# Side chain by side chain: a nanobody against ribosomal protein bS20

The target is the bacterial small ribosomal subunit protein bS20: MANIKQQIKRNKTNEKARKRNASKKSAFRTAIKKVKLAVAANDLANAELLLKEAFRLIDKSVSDGVQHQNTAARRKSQLSTLVNTLK

The starting nanobody, numbered sequentially along its chain, is: EVQLVESGGGVVQPGGSLRLSCAASGFISSFSLMYWYRQAAGIERELIASIQKSGFTNYVDSVKGRFTISRDNSENTMYLQMNSLRAEDTGLYYCAADDLSVRSGELIDYWGQGTLVTVSS

A model of the two together, with the target as the first chain:
């Protein structure tokens, strides 16, 4: 059995990993929200610029292991469709 | 908690018209974006129309000129007027909404349960 010292060390390590993963998820989630805000303002030029940045961060999230590639592809498709409705 | 409830679905002939309603338990004036999605059997939901808080509307190409999205804050309801309906318009129609003051960035904030539209000859 793991002793109390080993359990405390594992708890600290798990909390650090959870905080890093939350920070990585916040990056692409913030980028998605920025795209939606630009669409809500009917700002096509800004929405297109922010869409490129969102794609970059969504792709990075797959490389970082915080998002599955199928989920990332669906999110990119949904955002692109939304921005294209402004055209 | 906000709930969205669609109504107005039914069976219509090709070339027919139907109006869908989306009633909200909260105030629709608080949503930055509202949407209609549809889902045909065996495929993922697709966005078909959106309306901004300002009233500005957008459509995907497959429904442009046939469908009209609108919102009426006094009735607390969003509508989809569907004209010139085709067999390929058959599917489950969902209303959806985003309150962009909420921190959600990955999912639509609120979904309805859907209302079925069947276009058959």
């Amino acid at each position: 059995m793991a002793n109390i010292k080993q359990q405390i060390k594992r708890n600290k390590t798990n909390e650090k990993a959870r905080k890093r993963n939350a920070s990585k998820k916040s990056a692409f989630r913030t980028a998605i929200k920025k795209v939606k805000l630009a669409v809500a303002a009917n700002d096509l030029a800004n929405a297109e610029l922010l869409l490129k940045e969102a794609f970059r961060l969504i792709d990075k999230s797959v490389s970082d292991g915080v998002q599955h590639q199928n989920t990332a592809a669906r999110r990119k498709s949904q955002l692109s469709t939304l921005v294209n409705t402004l055209k | 908690e906000v709930q969205l409830v669609e109504s107005g679905g039914g069976v219509v002939q090709p070339g027919g018209s139907l109006r869908l309603s989306c009633a909200a338990s909260g105030f629709i004036s608080s949503f930055s974006l509202m949407y209609w999605y549809r889902q045909a059997a065996g495929i993922e939901r697709e966005l078909i129309a959106s309306i901004q808080k300002s009233g500005f509307t957008n459509y995907v190409d497959s429904v442009k000129g046939r469908f009209t999205i609108s919102r009426d804050n006094s009735e607390n309801t969003m509508y989809l007027q569907m004209n010139s309906l085709r067999a390929e318009d058959t599917g489950l129609y969902y209303c959806a909404a985003d309150d962009l003051s909420v921190r959600s960035g990955e999912l639509i904030d609120y979904w309805g349960q859907g209302t079925l539209v069947t276009v058959s000859s």

All structures and binding effects here are predictions from modelled interfaces, not measurements.

## CDR1, CDR3 and the target's lysines

The first trial makes L33V, Y35R and S101K, and underperforms in silico against the parent sequence, meaning the best design so far. In the parent, CDR1's L33 rests against target A40, while Y35 and CDR3's S101 graze target K36 and K33, respectively. The variant cannot be placed reliably on the target, possibly because it adds positive charge near those lysines.

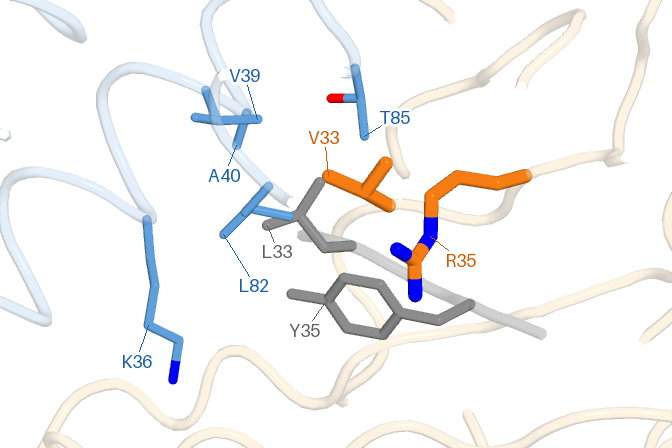
L33V and Y35R near target K36, A40 and L82, with old side chains in gray, new ones in orange and target residues in blue. Dashes in these pictures mark polar contacts in a single prediction; some don't hold up in repeat predictions, and the text doesn't count them.

L100F with R103N, both in CDR3, is predicted to be harmless. Like leucine, F100 lies against target K36 and L37 and hydrogen-bonds through its backbone to target K33, while position 103 stays peripheral. With no gain, the parent sequence stands.

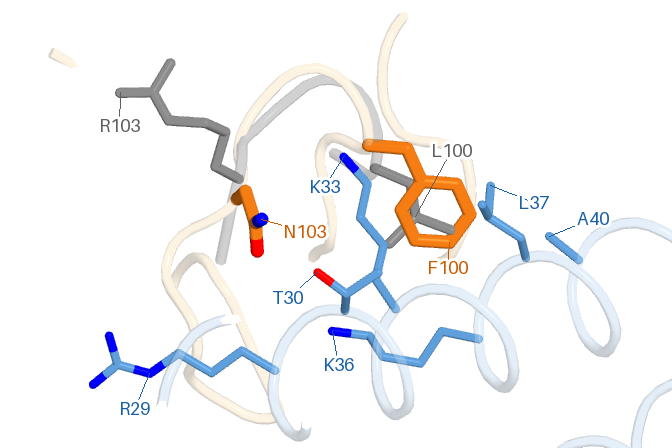
L100F and R103N with target R29, K33, K36 and L37.

Combining Y35V, F56Y and E106Q is predicted to weaken binding. The parent's F56, in CDR2, meets target N42, and its E106 forms a salt bridge with target R75. Neutral glutamine cannot keep that bridge, but without a dependable model the three effects cannot be separated.

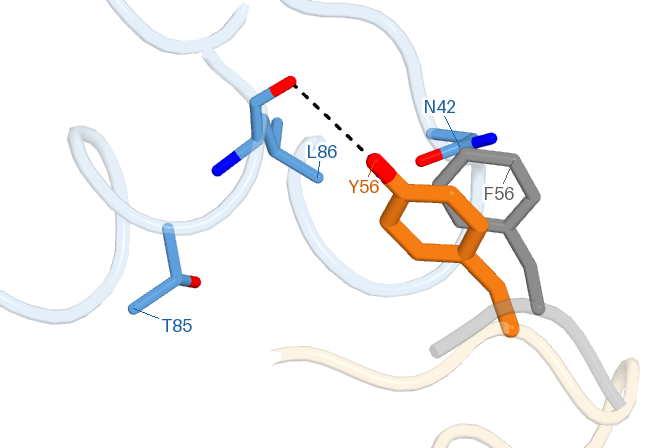
F56Y beside target N42, T85 and L86.

The CDR3 trio D98Q, L100W and E106D underperforms in silico. It removes the charge that pairs D98 with target K36, adds a bulky ring beside that lysine, and shortens the acid reaching target R75. No convincing complex emerges, and any of these could contribute.

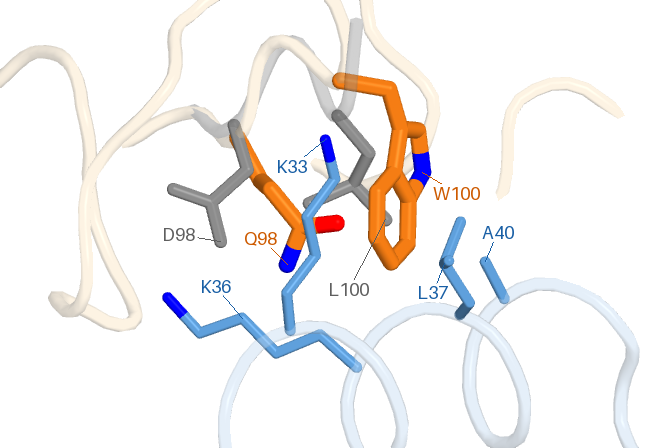
L100W and D98Q laid onto the parent's pose, near target K33, K36 and L37.

Q52N plus D98R is predicted to be harmful. In the parent, CDR2's Q52 hydrogen-bonds to the backbone of target V39. The variant's placement is uncertain, but asparagine may fall short of that backbone, and arginine would be expected to repel target K36.

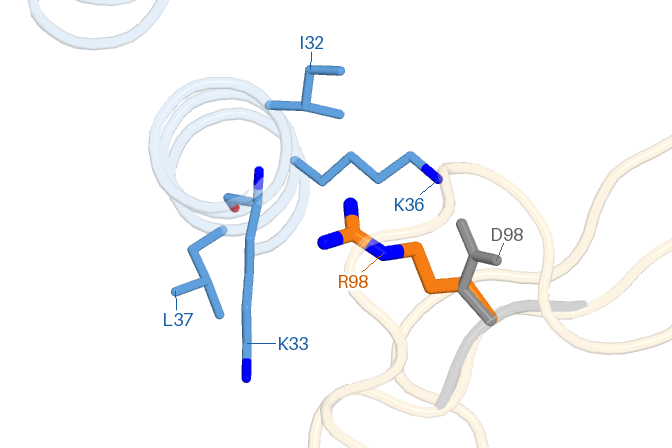
D98R laid onto the parent's pose, with target K33, K36 and L37.

## Around target A40, N42 and R75

F56N and E106Y together leave predicted binding about the same. The smaller N56 only brushes target N42, and Y106 gives up the salt bridge to target R75. New contacts may compensate: binder L33 reaches target V39, and binder R103 hydrogen-bonds to target T30. Neither mutation is kept.

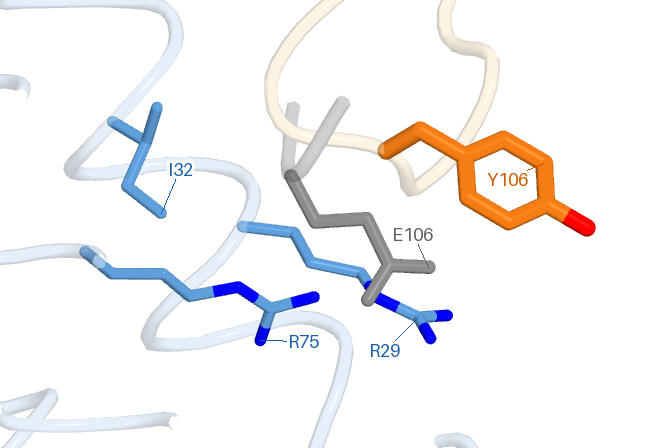
E106Y with target R29, I32 and R75.

Pairing E106Y with L33Q instead is predicted to weaken binding. The new contacts are unresolved, but since the previous trial tolerates E106Y, suspicion falls on L33Q. A polar amide is plausibly a poor partner for the methyl group of target A40.

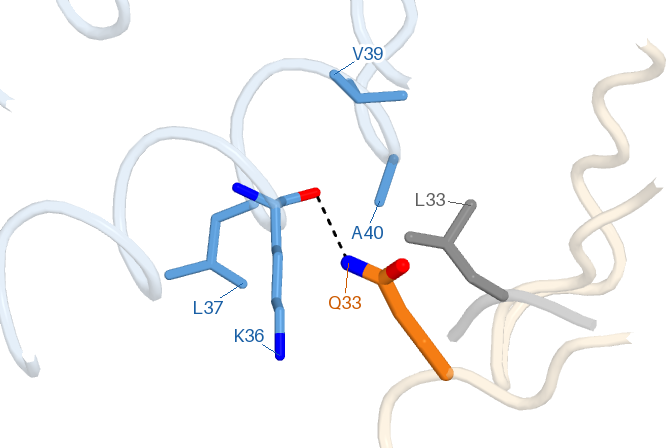
L33Q beside target K36, V39 and A40.

The next trial, S32L, Q52T and D98E, underperforms in silico. It enlarges a CDR1 residue that skims target A40, removes the glutamine bonded to target V39, and lengthens the acid facing target K36. The modelled complex is too uncertain to show which matters.

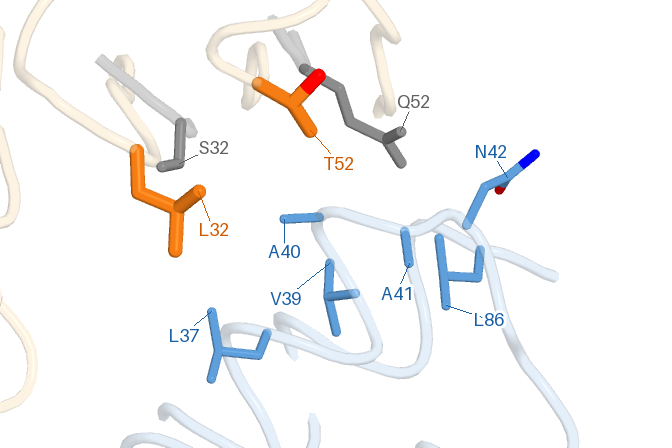
Q52T and S32L near target L37, V39, A40 and N42.

L100I with E106D is predicted to be harmful. Isoleucine branches closer to the backbone than leucine and may fit target K36 and L37 less comfortably, while aspartate has less reach toward target R75. Both ideas remain conjecture without a reliable structure.

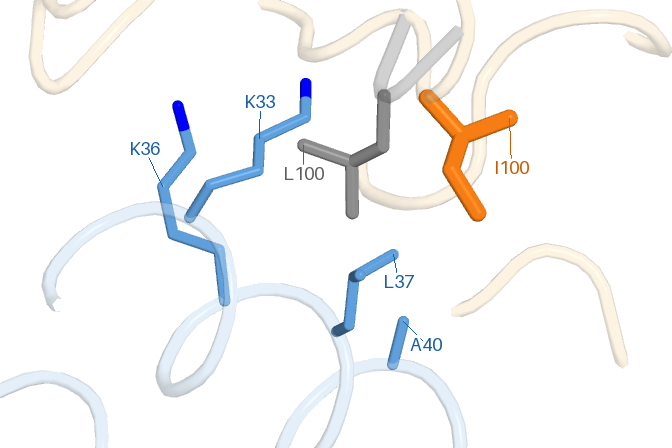
L100I with target K33, K36 and L37.

Q52I and V102D make no appreciable difference in silico. I52 trades the hydrogen bond to target V39 for contact with target N42 while staying against A40. In CDR3, D102 loses a backbone hydrogen bond to target K33. Neither bond looks essential, and the parent sequence stays.

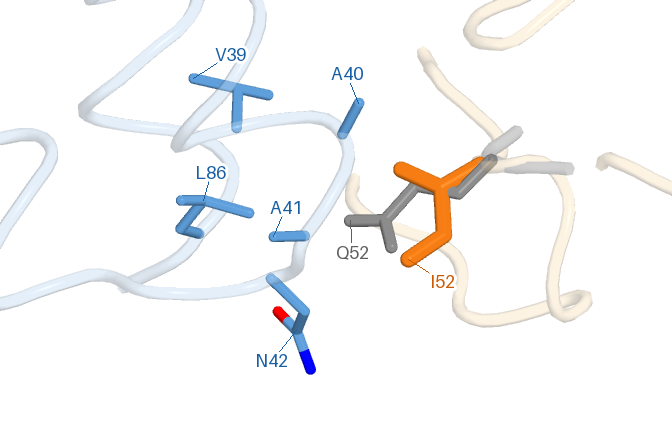
Q52I among target V39, A40 and N42.

## Target T85, L86 and K36

Together, F56Y, N58M and I108D are predicted to weaken binding. In the parent, F56 meets target N42, N58 lies against target T85 and L86, and CDR3's I108 grazes target K36. The variant has no trustworthy placement, so its contacts offer no explanation.

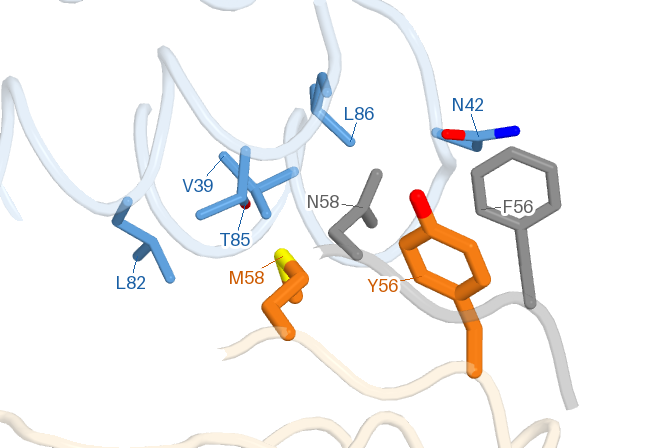
N58M and F56Y near target N42, T85 and L86.

D98E with S101N underperforms in silico. Both are modest changes, one at the salt bridge to target K36 and one at a glancing contact with target K33. The new geometry is unclear, but the acid's length may matter as well as its charge.

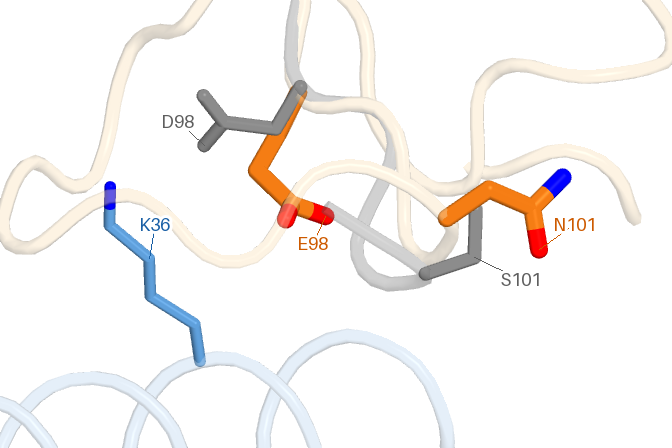
D98E and S101N laid onto the parent's pose, beside target K36.

Combined with L33F, D98E is predicted to be harmful. A rigid ring could crowd target A40 where leucine fits, though no credible complex confirms this, and the longer acid is equally suspect.

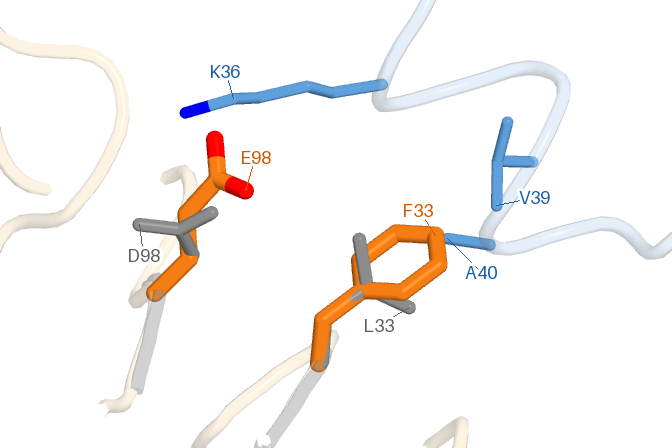
L33F and D98E laid onto the parent's pose, with target K36, V39 and A40.

## The three loops along the target's helices

S50T and Q52T, both in CDR2, outperform the parent sequence in silico. With its extra methyl group, T50 brushes target L82 as well as T85. T52 stays against target A40 but drops the hydrogen bond to V39. Nearby, binder L33 gains contact with target V39 and binder N58 hydrogen-bonds to target N42, suggesting that the compact threonines let their neighbours settle in. Both mutations carry forward.

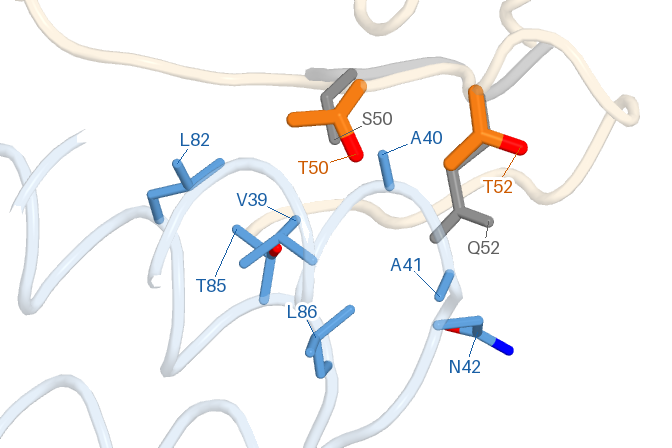
Q52T and S50T with target V39, A40, L82 and T85.

Adding S32F and G105P is predicted to strengthen binding. Where serine only skims target A40, F32 lays a broad nonpolar ring against target K36 and L37. P105 keeps glycine's backbone hydrogen bond to target R75 and may stiffen CDR3. Backbone bonding to target K33 shifts from binder L100 to D99 and V102, and the contacts just gained by L33 and N58 disappear. The pair joins the parent sequence, with the credit undivided.

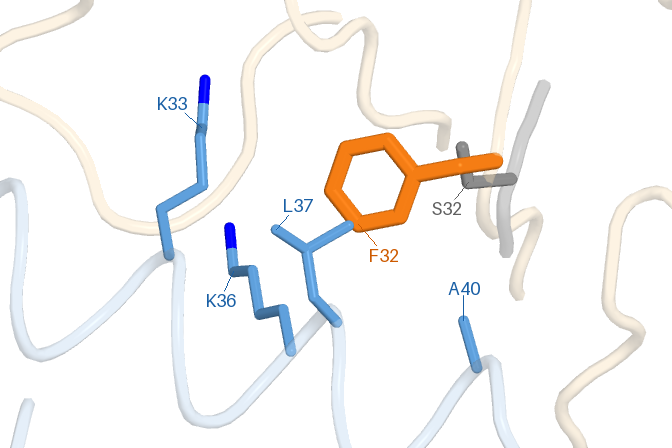
S32F beside target K36, L37 and A40.

D98E with I108E underperforms by a wide margin in silico. E98 still forms the salt bridge to target K36, but E108 makes no lasting contact, and binder L107 loses touch with target L79. These changes hardly explain so large a drop, though a longer acid and a lost hydrophobic side chain might distort CDR3.

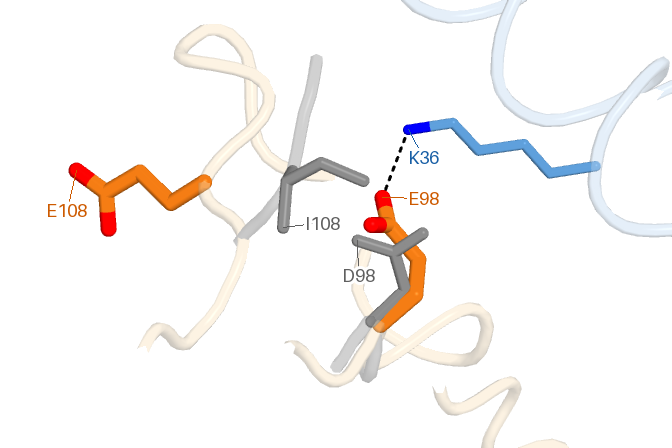
D98E and I108E with target K36.

N58F, S104Q and P105E are predicted to be helpful. F58 keeps asparagine's contacts with target T85 and L86 and extends to V39 and N42, a partly hydrophobic patch that should suit a ring. E105 exchanges the backbone bond to target R75 for a salt bridge with target R29, while Q104 stays marginal. Binder T50 closes in on target L82, and L100 takes over contact with target K36 from F32 and bonding to target K33 from D99 and V102. All three mutations are kept.

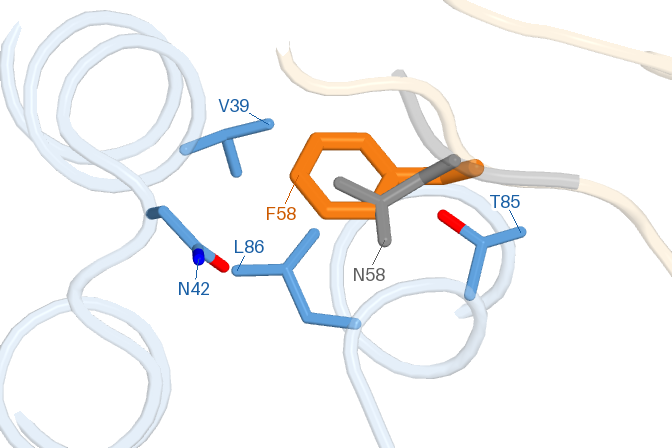
N58F among target V39, N42, T85 and L86.

L33V with F58L is predicted to weaken binding sharply. Both remain hydrophobic but shrink, one where the parent touches target K36 and A40, the other where it spans target V39 and L86. No reliable complex results, which suggests that size or shape matters at one or both sites.

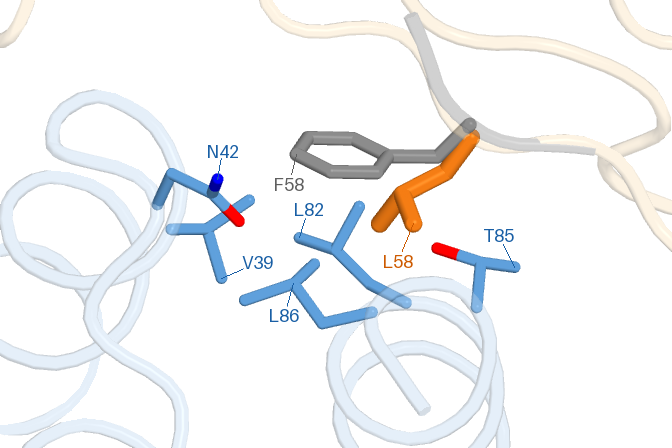
F58L laid onto the parent's pose, near target V39, N42, T85 and L86.

F56R with the reversion F58N underperforms in silico. R56 keeps target N42 but loses A41, and N58 holds only target T85. Binder T50 and L100 also loosen from target L82 and K36, although F32 and V102 regain their earlier contacts. The two aromatic rings probably cover this surface better than polar side chains do.

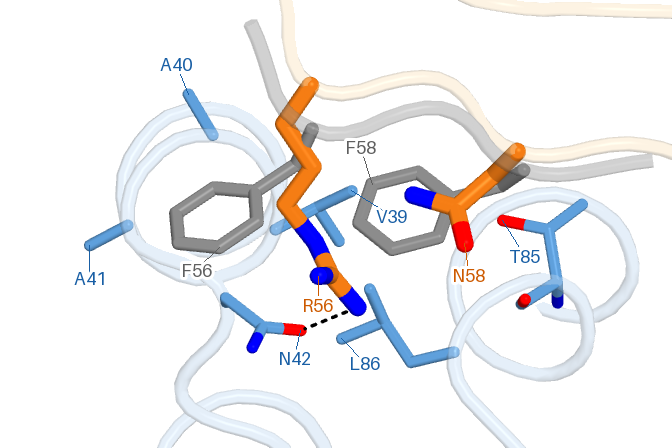
F58N and F56R with target V39, A41, N42, T85 and L86.

## The whole interface

The best design carries S32F, S50T, Q52T, N58F, S104Q and G105E. It far outperforms the starting nanobody in silico, and its interface is modelled with moderate confidence.

Its sequence is: EVQLVESGGGVVQPGGSLRLSCAASGFISSFFLMYWYRQAAGIERELIATITKSGFTFYVDSVKGRFTISRDNSENTMYLQMNSLRAEDTGLYYCAADDLSVRQEELIDYWGQGTLVTVSS

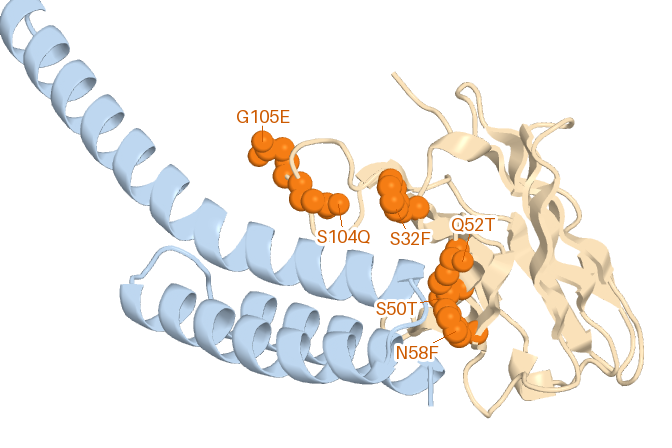
The final complex, with the target in pale blue, the binder in pale orange and side chains that differ from the start as orange spheres.

The predictions favor a binder that covers the target's exposed nonpolar surface. That means aromatic rings at binder position 32 for target L37 and A40, at 58 for target V39, N42, T85 and L86, and perhaps at 56 for target A41 and N42. Leucine at 33 and a compact threonine at 52 meet target A40, while binder Y35, T50 and framework L47 gather around target L82.

In CDR3, the favored residues answer the target's positive charges: aspartate at 98 for target K36, and glutamate at 105 for target R29, although binder R103 leaves a like charge nearby. Binder L100 and L107 add nonpolar contact and backbone hydrogen bonds to target K33 and K36, and phenylalanine appears acceptable at 100.

Because the mutations come in groups, single-position lessons remain inferences. Still, every variant that replaces binder L33 or D98 underperforms, even with a similar side chain. The predictions argue for keeping both, and against shrinking F58, putting an acid at 108 or bringing positive charge toward the target's lysines.